# Side-chain edits in a nanobody against a DUF2835 domain-containing protein

The target was a DUF2835 domain-containing protein from a Gammaproteobacteria bacterium.

Target sequence: MNSEFHFSLDIDREDYLRYYSGDAKSVQVRANQGLIVEFPASALKSHVTYSGIQGNFVIKFDENNKLLALDKY

Starting nanobody, numbered sequentially along the chain: QVQLQESGGGSVQAGGSLKLSCAASGRTLSTYTIGWFRQAPGQDREFVATILNDEFRLYADSVKGRFTISRDNAKNTGYLQMNSLKPEDTAVYYCAAAENPTMRRGPDFDYWGQGTQVTVSS

The predicted pose of the binder on its target:
């Protein structure tokens, strides 16, 4: 059974770059279920723009709790 | 078929720290989701934290930034580091494990420990 969590981000570029050091730092976000989700900052790398990271996201996991997707919607 | 035993509870003053351990026997925990729940007197058991894999963790909002869930697969043990403790954190803390963990169902875990008391005084 797959799991998914929805959250919003508004992180400027300076803050993201400070979190991103290859694989050292994690991000905590408040999902729409009222839970705090923690995952590696590197998972957001493909969503970074000049302005940082803004938007609504869904993170999805398969039945073995492996990351399937982290998509902007 | 996995037995879970919590340890590390006790009494501490507000602002203090405790680290809970959840030792597993019978089966290895490396393929399980590990969770922590708590229950104060007269209340329902409440979700605290879960670790779904080494990189993905969930926390209740009430413990954000204060509690950290982790595990050591070599020792077959899960952990809950509790910092900046408040009197509201007073409860019996339970370790739980699930083979097919979907957090949409809350405390739908397969195996549970007996619990360890945490008391936080002001």
């Amino acid at each position: 059974m797959n799991s998914e969590f929805h959250f919003s981000l508004d992180i400027d570029r300076e803050d993201y770059l400070r979190y991103y050091s290859g694989d050292a730092k994690s991000v905590q976000v408040r999902a729409n279920q009222g839970l705090i989700v923690e995952f590696p900052a590197s998972a957001l790398k493909s969503h970074v723009t000049y302005s940082g990271i803004q938007g609504n996201f869904v993170i999805k996991f398969d039945e073995n709790n492996k990351l399937l997707a982290l998509d902007k919607y | 078929q996995v037995q879970l035993q919590e340890s590390g509870g006790g009494s501490v003053q507000a602002g203090g720290s405790l680290k809970l351990s959840c030792a597993a026997s019978g089966r290895t925990l490396s393929t399980y989701t590990i969770g922590w729940f708590r229950q104060a007197p007269g209340q329902d058991r409440e979700f605290v934290a879960t670790i779904l894999n080494d990189e993905f963790r969930l926390y209740a909002d009430s413990v954000k930034g204060r509690f950290t869930i982790s595990r050591d697969n070599a020792k077959n043990t899960g952990y809950l580091q509790m910092n900046s403790l408040k009197p509201e954190d007073t409860a019996v803390y339970y370790c739980a494990a699930a083979e097919n963990p979907t957090m949409r169902r809350g405390p739908d875990f397969d195996y549970w420990g007996q619990g360890t008391q945490v008391t936080v005084s002001s």

All structures and changes in binding described here were computed rather than measured.

## 1. N100K

Binder N100, in CDR3, only grazed target E63. The N100K variant was predicted to be a stronger binder than the starting nanobody and became the working design. The lysine made no lasting contact, so the contacts did not explain the gain, although a loose attraction to the acidic E63 was possible.

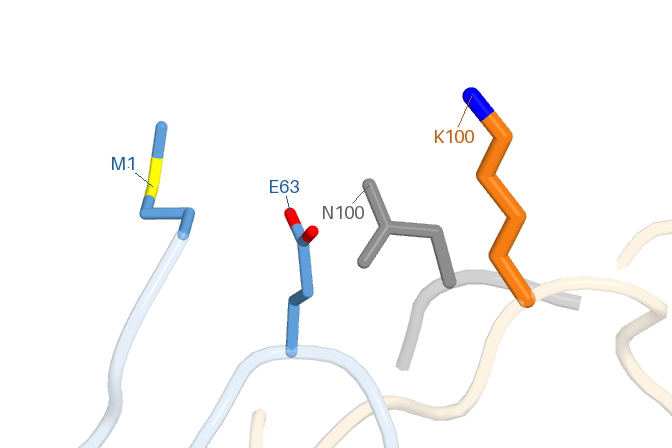
N100K near target M1 and E63, with the old side chain gray, the new one orange and target residues blue. Each close-up shows one of several predicted models, with close polar atoms joined by dashes; only those that persist from model to model count as bonds in the text.

## 2. L58K+Y59V+T102V

In the binder's CDR2, L58 lay against target F5 and V37, while Y59 touched target E38 and shared a backbone hydrogen bond with I36. Binder T102, in CDR3, brushed target N65. The combination was predicted to reduce affinity sharply and was dropped. No reliable complex emerged. Placing a charged lysine on a hydrophobic patch was a plausible cause, but none of these edits was tested alone.

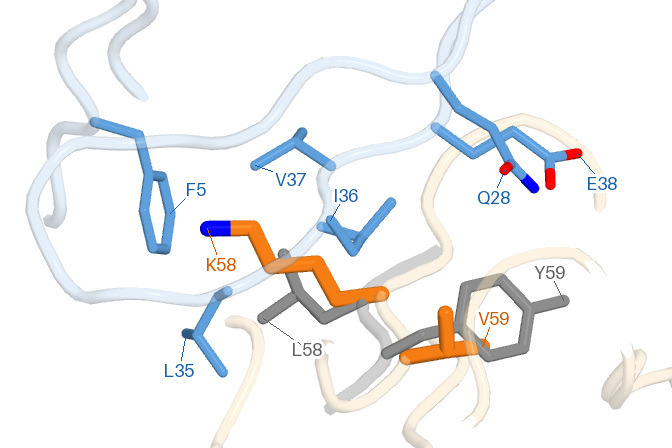
L58K and Y59V overlaid on the earlier pose, with target F5, I36, V37 and E38.

## 3. L52Q+E55F+M103Y

Binder L52 (CDR2) contacted target F61 and N65, and binder E55 (CDR2) rested on target P40. Binder M103 (CDR3) met target S3, F5, F61 and N65. Modelling indicated severely impaired binding, and the edits were discarded. The variant found no dependable pose. A polar glutamine and a rigid tyrosine may have fitted poorly around target F61, though their effects could not be separated from that of E55F.

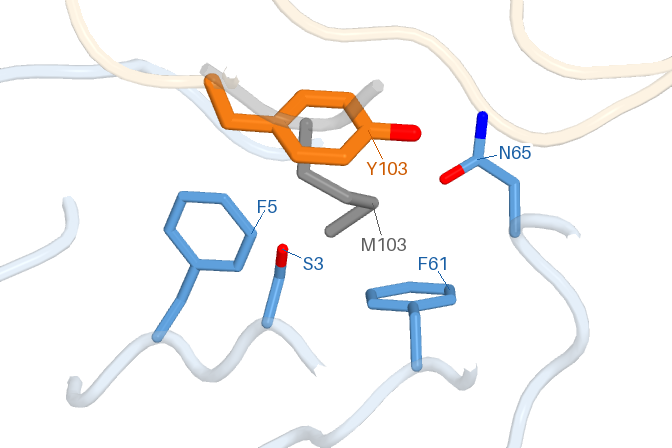
M103Y overlaid on the earlier pose, with target S3, F5, F61 and N65.

## 4. R104Y

Binder R104, in CDR3, made only a glancing contact with target M1. Adding R104Y was expected to tighten binding, and it joined N100K in the working design. The tyrosine settled against target L35, and binder D61 gained close packing with its salt-bridge partner, target R30. An aromatic ring probably covered the leucine better than a flexible, charged arginine could.

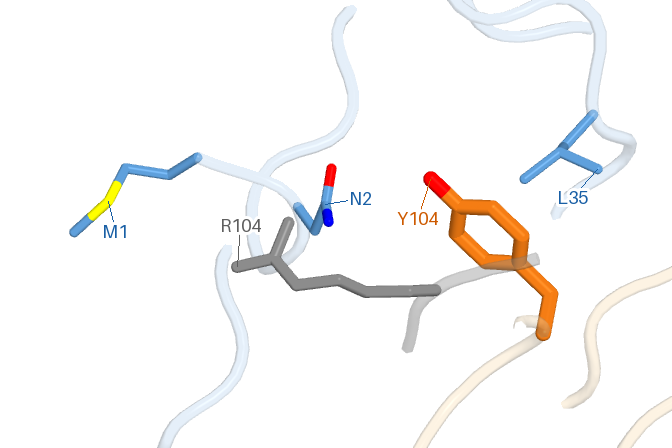
R104Y with target M1, N2 and L35.

## 5. E55G+L58F+E99R

Binder E55 touched target P40, binder L58 covered target F5 and V37, and binder E99, in CDR3, had no persistent partner on the target. This variant was predicted to be a far weaker binder than the working design and was set aside. Its placement was uncertain. Glycine removed the side chain that met P40, and phenylalanine may have crowded the leucine's site, but this design could not apportion the loss.

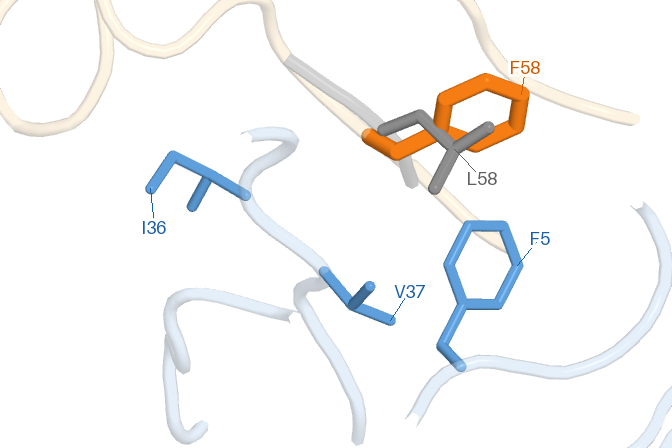
L58F overlaid on the earlier pose, with target F5, I36 and V37.

## 6. E55G+F56Y+L58Y

Binder F56, in CDR2, sat in a hydrophobic pocket formed by target F39, P40, I59, F61 and L67. Nearby, binder E55 met target P40, and binder L58 met target F5 and V37. Together the edits caused a large drop in computed affinity and were not kept. No trustworthy pose remained. Altering these closely spaced contacts at once may have disrupted the fit of CDR2.

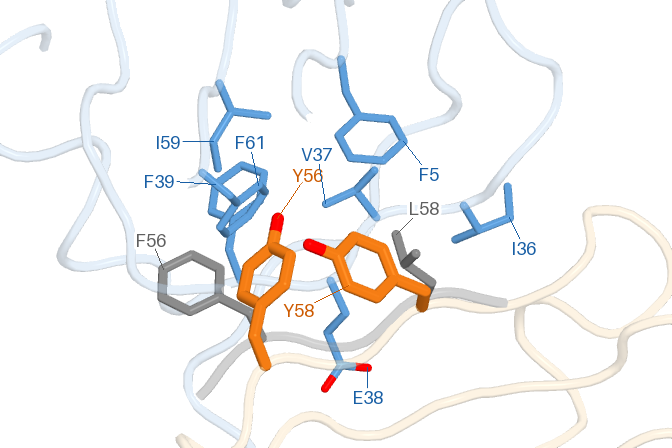
F56Y and L58Y overlaid on the earlier pose, with target F5, V37, F39, I59 and F61.

## 7. F56Y

This edit alone added a hydroxyl to binder F56, the ring in the pocket lined by target F39, P40, I59, F61 and L67. The model showed greatly impaired binding, so the working design kept its phenylalanine. The pose shifted, leaving Y56 without a stable contact. Binder D61 lost its salt bridge and packing with target R30, and binder P101 left target N64. In this sequence background, the hydroxyl may have been hard to accommodate.

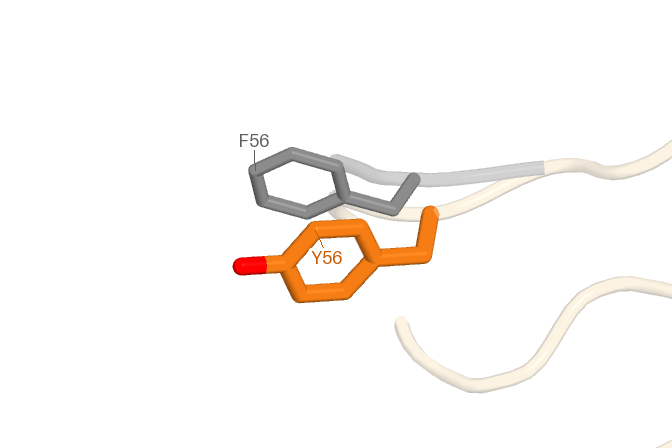
F56Y with the old binder overlaid on the new pose, and no target residue close enough to draw.

## 8. E99R

Binder E99 had no steady contact with the target, and this edit reversed its charge. The change was expected to weaken binding and was not retained. The arginine also stayed clear of the target, while binder D61 lost its packing against target R30. Any effect was probably indirect, perhaps through the shape or charge of CDR3.

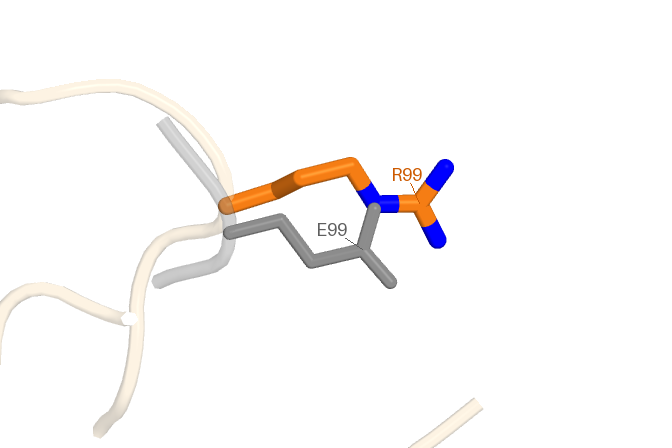
E99R, with no target residue close enough to draw.

## 9. E55G

Here the only edit removed the side chain of binder E55, which lay against target P40. The variant was predicted to bind much more weakly than the working design and was rejected. It had no reliable pose. Glycine may have both uncovered P40 and loosened the loop carrying binder F56. This edit could by itself have accounted for the losses in designs 5 and 6.

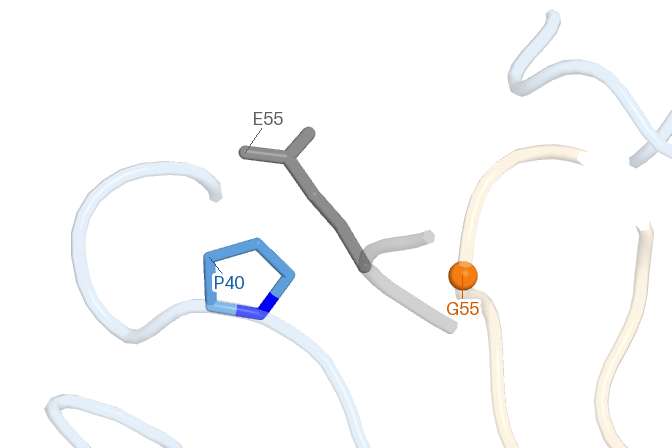
E55G overlaid on the earlier pose, with target P40.

## 10. N53R+E55G+M103P

Binder N53, in CDR2, hydrogen-bonded to the backbone of target N65. Binder E55 contacted target P40, and binder M103 lay against target S3, F5 and F61. The combination was strongly affinity-reducing in the prediction and went no further. Again the complex could not be placed with confidence. Since E55G alone had done the same, little could be inferred about the other edits.

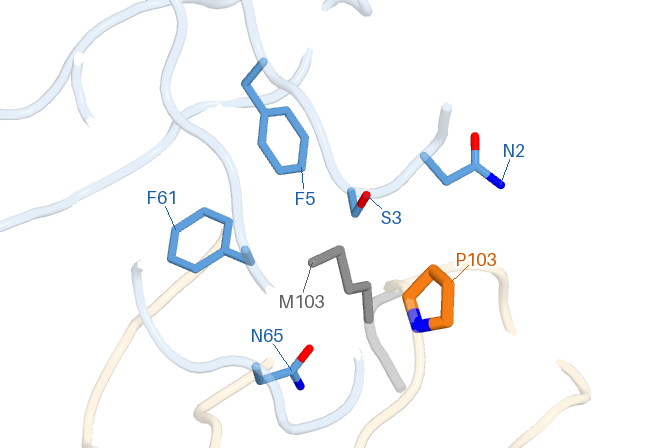
M103P overlaid on the earlier pose, with target S3, F5, F61 and N65.

## 11. R57D

Binder R57, in CDR2, lay along target E38, forming both a salt bridge and a backbone-to-backbone hydrogen bond with it. Modelled binding was severely impaired by R57D, and the arginine stayed. No credible pose was found. Aspartate could in principle keep the backbone bond, so the likely cause was the exchange of a long, attracting side chain for a short one that repelled E38.

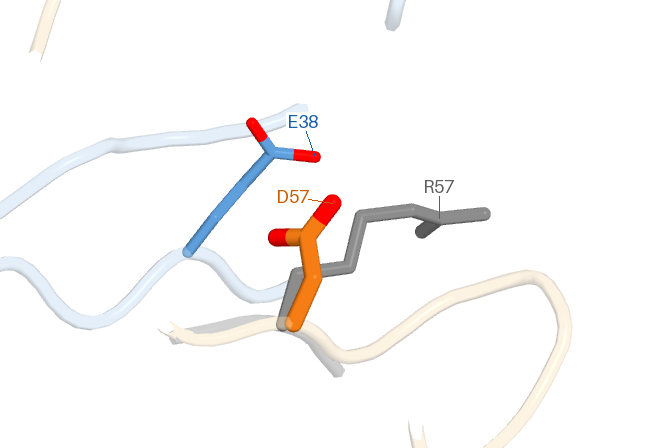
R57D overlaid on the earlier pose, with target E38.

## 12. N53K

This edit replaced binder N53, whose amide bonded to the backbone of target N65. It was expected to make binding weaker and was not adopted. The lysine lost that hydrogen bond and only skimmed target N64. Binder L52 also left target F61, and binder D61 lost its packing with target R30. Lysine can donate hydrogen bonds, but it was probably too long to reproduce the asparagine's geometry.

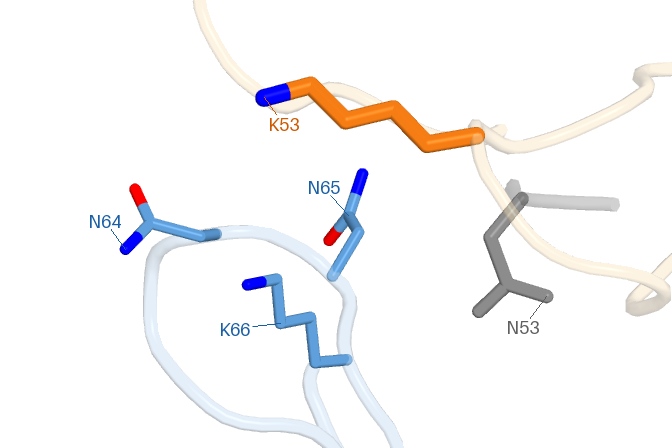
N53K with target N64, N65 and K66.

## 13. D54N+F56Y+P107E

Binder D54 (CDR2) and P107 (CDR3) had no lasting target contacts, whereas binder F56 occupied the pocket of target F39, P40, I59, F61 and L67. The variant was predicted to be a stronger binder than the working design, and all three edits were carried forward.

Y56 kept the phenylalanine's partners, and neither N54 nor E107 engaged the target, so the contacts did not explain the gain. The contrast with design 7 suggested that D54N, P107E or both let the tyrosine fit, perhaps by altering loop conformation or charge. No single edit could be credited.

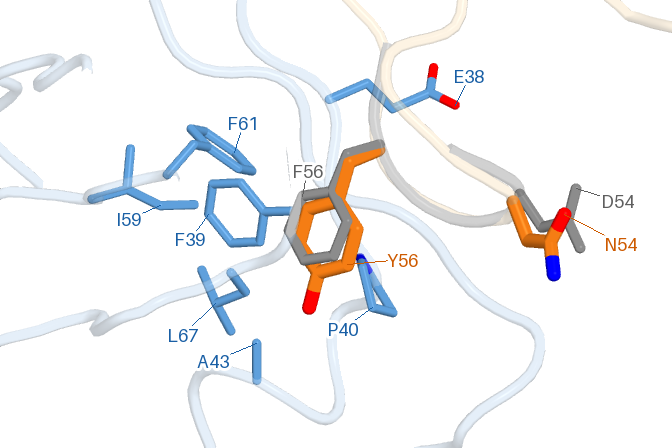
F56Y and D54N with target F39, P40, I59, F61 and L67.

## 14. M103P

Binder M103 spanned target S3, F5 and F61. In the model, M103P was an affinity-reducing change, and the methionine was retained. Proline kept only the contact with F5, although binder T33 gained a hydrogen bond to target N65. The short ring probably could not cover the same surface, and the new bond apparently did not compensate.

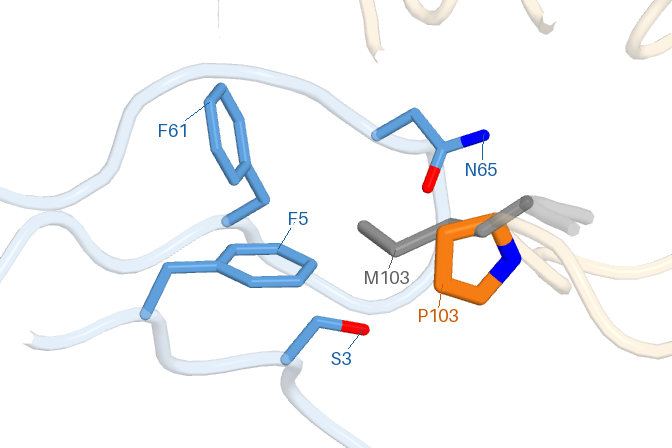
M103P with target S3, F5, F61 and N65.

## 15. N53L

Leucine, similar in size but nonpolar, replaced binder N53 and its hydrogen bond to the backbone of target N65. The prediction was of greatly impaired binding, and the edit was dropped. L53 only brushed target N64 and N65. Binder L52, Y56 and Y59 lost contact with target F61, I59 and E38, respectively. Together with N53K, this suggested that the asparagine's bond helped seat the whole of CDR2.

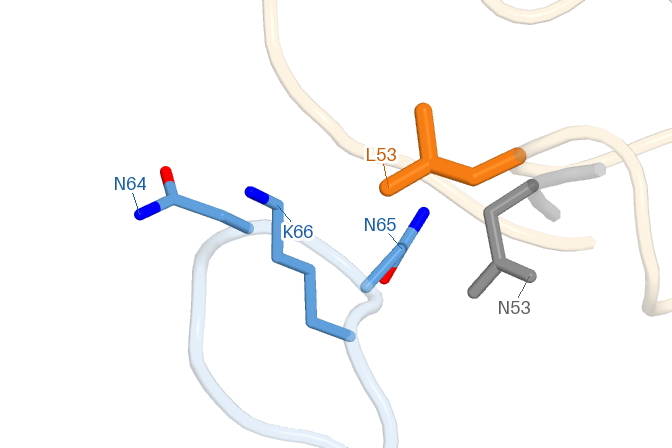
N53L with target N64, N65 and K66.

## 16. T28S+L29I+M103P

Binder T28 and L29, in CDR1, made no sustained target contact, while binder M103 touched target S3, F5 and F61. Adding these edits was expected to weaken binding, and the working design stood. S28 and I29 remained out of contact, and P103 merely grazed target S3. Binder T33 bonded to target N65 and binder Y104 reached target F5. As in design 14, losing the methionine was the likely cost.

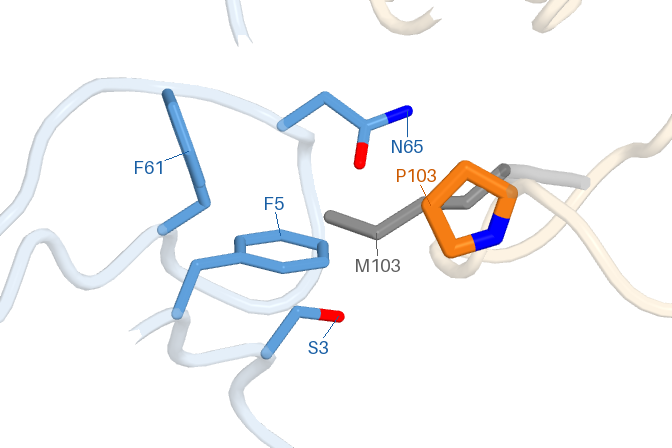
M103P with target S3, F5, F61 and N65.

## What the predictions favored

The best overall was design 13, which carried D54N+F56Y+N100K+R104Y+P107E. It had a confidently modelled interface and was predicted to bind far better than the starting nanobody.

Final sequence: QVQLQESGGGSVQAGGSLKLSCAASGRTLSTYTIGWFRQAPGQDREFVATILNNEYRLYADSVKGRFTISRDNAKNTGYLQMNSLKPEDTAVYYCAAAEKPTMYRGEDFDYWGQGTQVTVSS

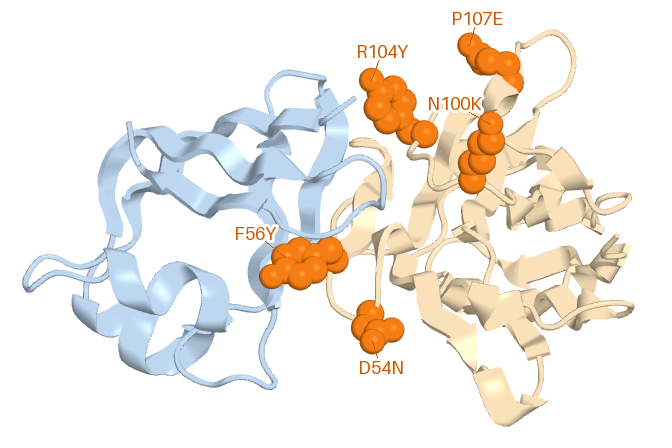
The final complex, with the target pale blue, the binder pale orange and side chains differing from the start as orange spheres.

CDR2 carried much of the interface, and the predictions favored preserving it: binder N53 for its bond to the backbone of target N65, E55 against target P40, and a positive R57 opposite target E38. Binder position 56 filled the hydrophobic pocket with an aromatic ring, although tyrosine was favored only alongside D54N+P107E. Binder L52 and L58 supplied aliphatic packing and Y59 paired with the backbone of target I36, but these positions were never tested singly. In the framework, binder D61 formed a salt bridge with target R30.

In CDR3, the predictions favored a long, flexible methionine at 103 over target F5 and F61, tyrosine at 104 against target L35, and lysine at 100 despite its lack of a steady contact. They argued against lysine or leucine at binder position 53, glycine at 55, aspartate at 57, arginine at 99 and proline at 103.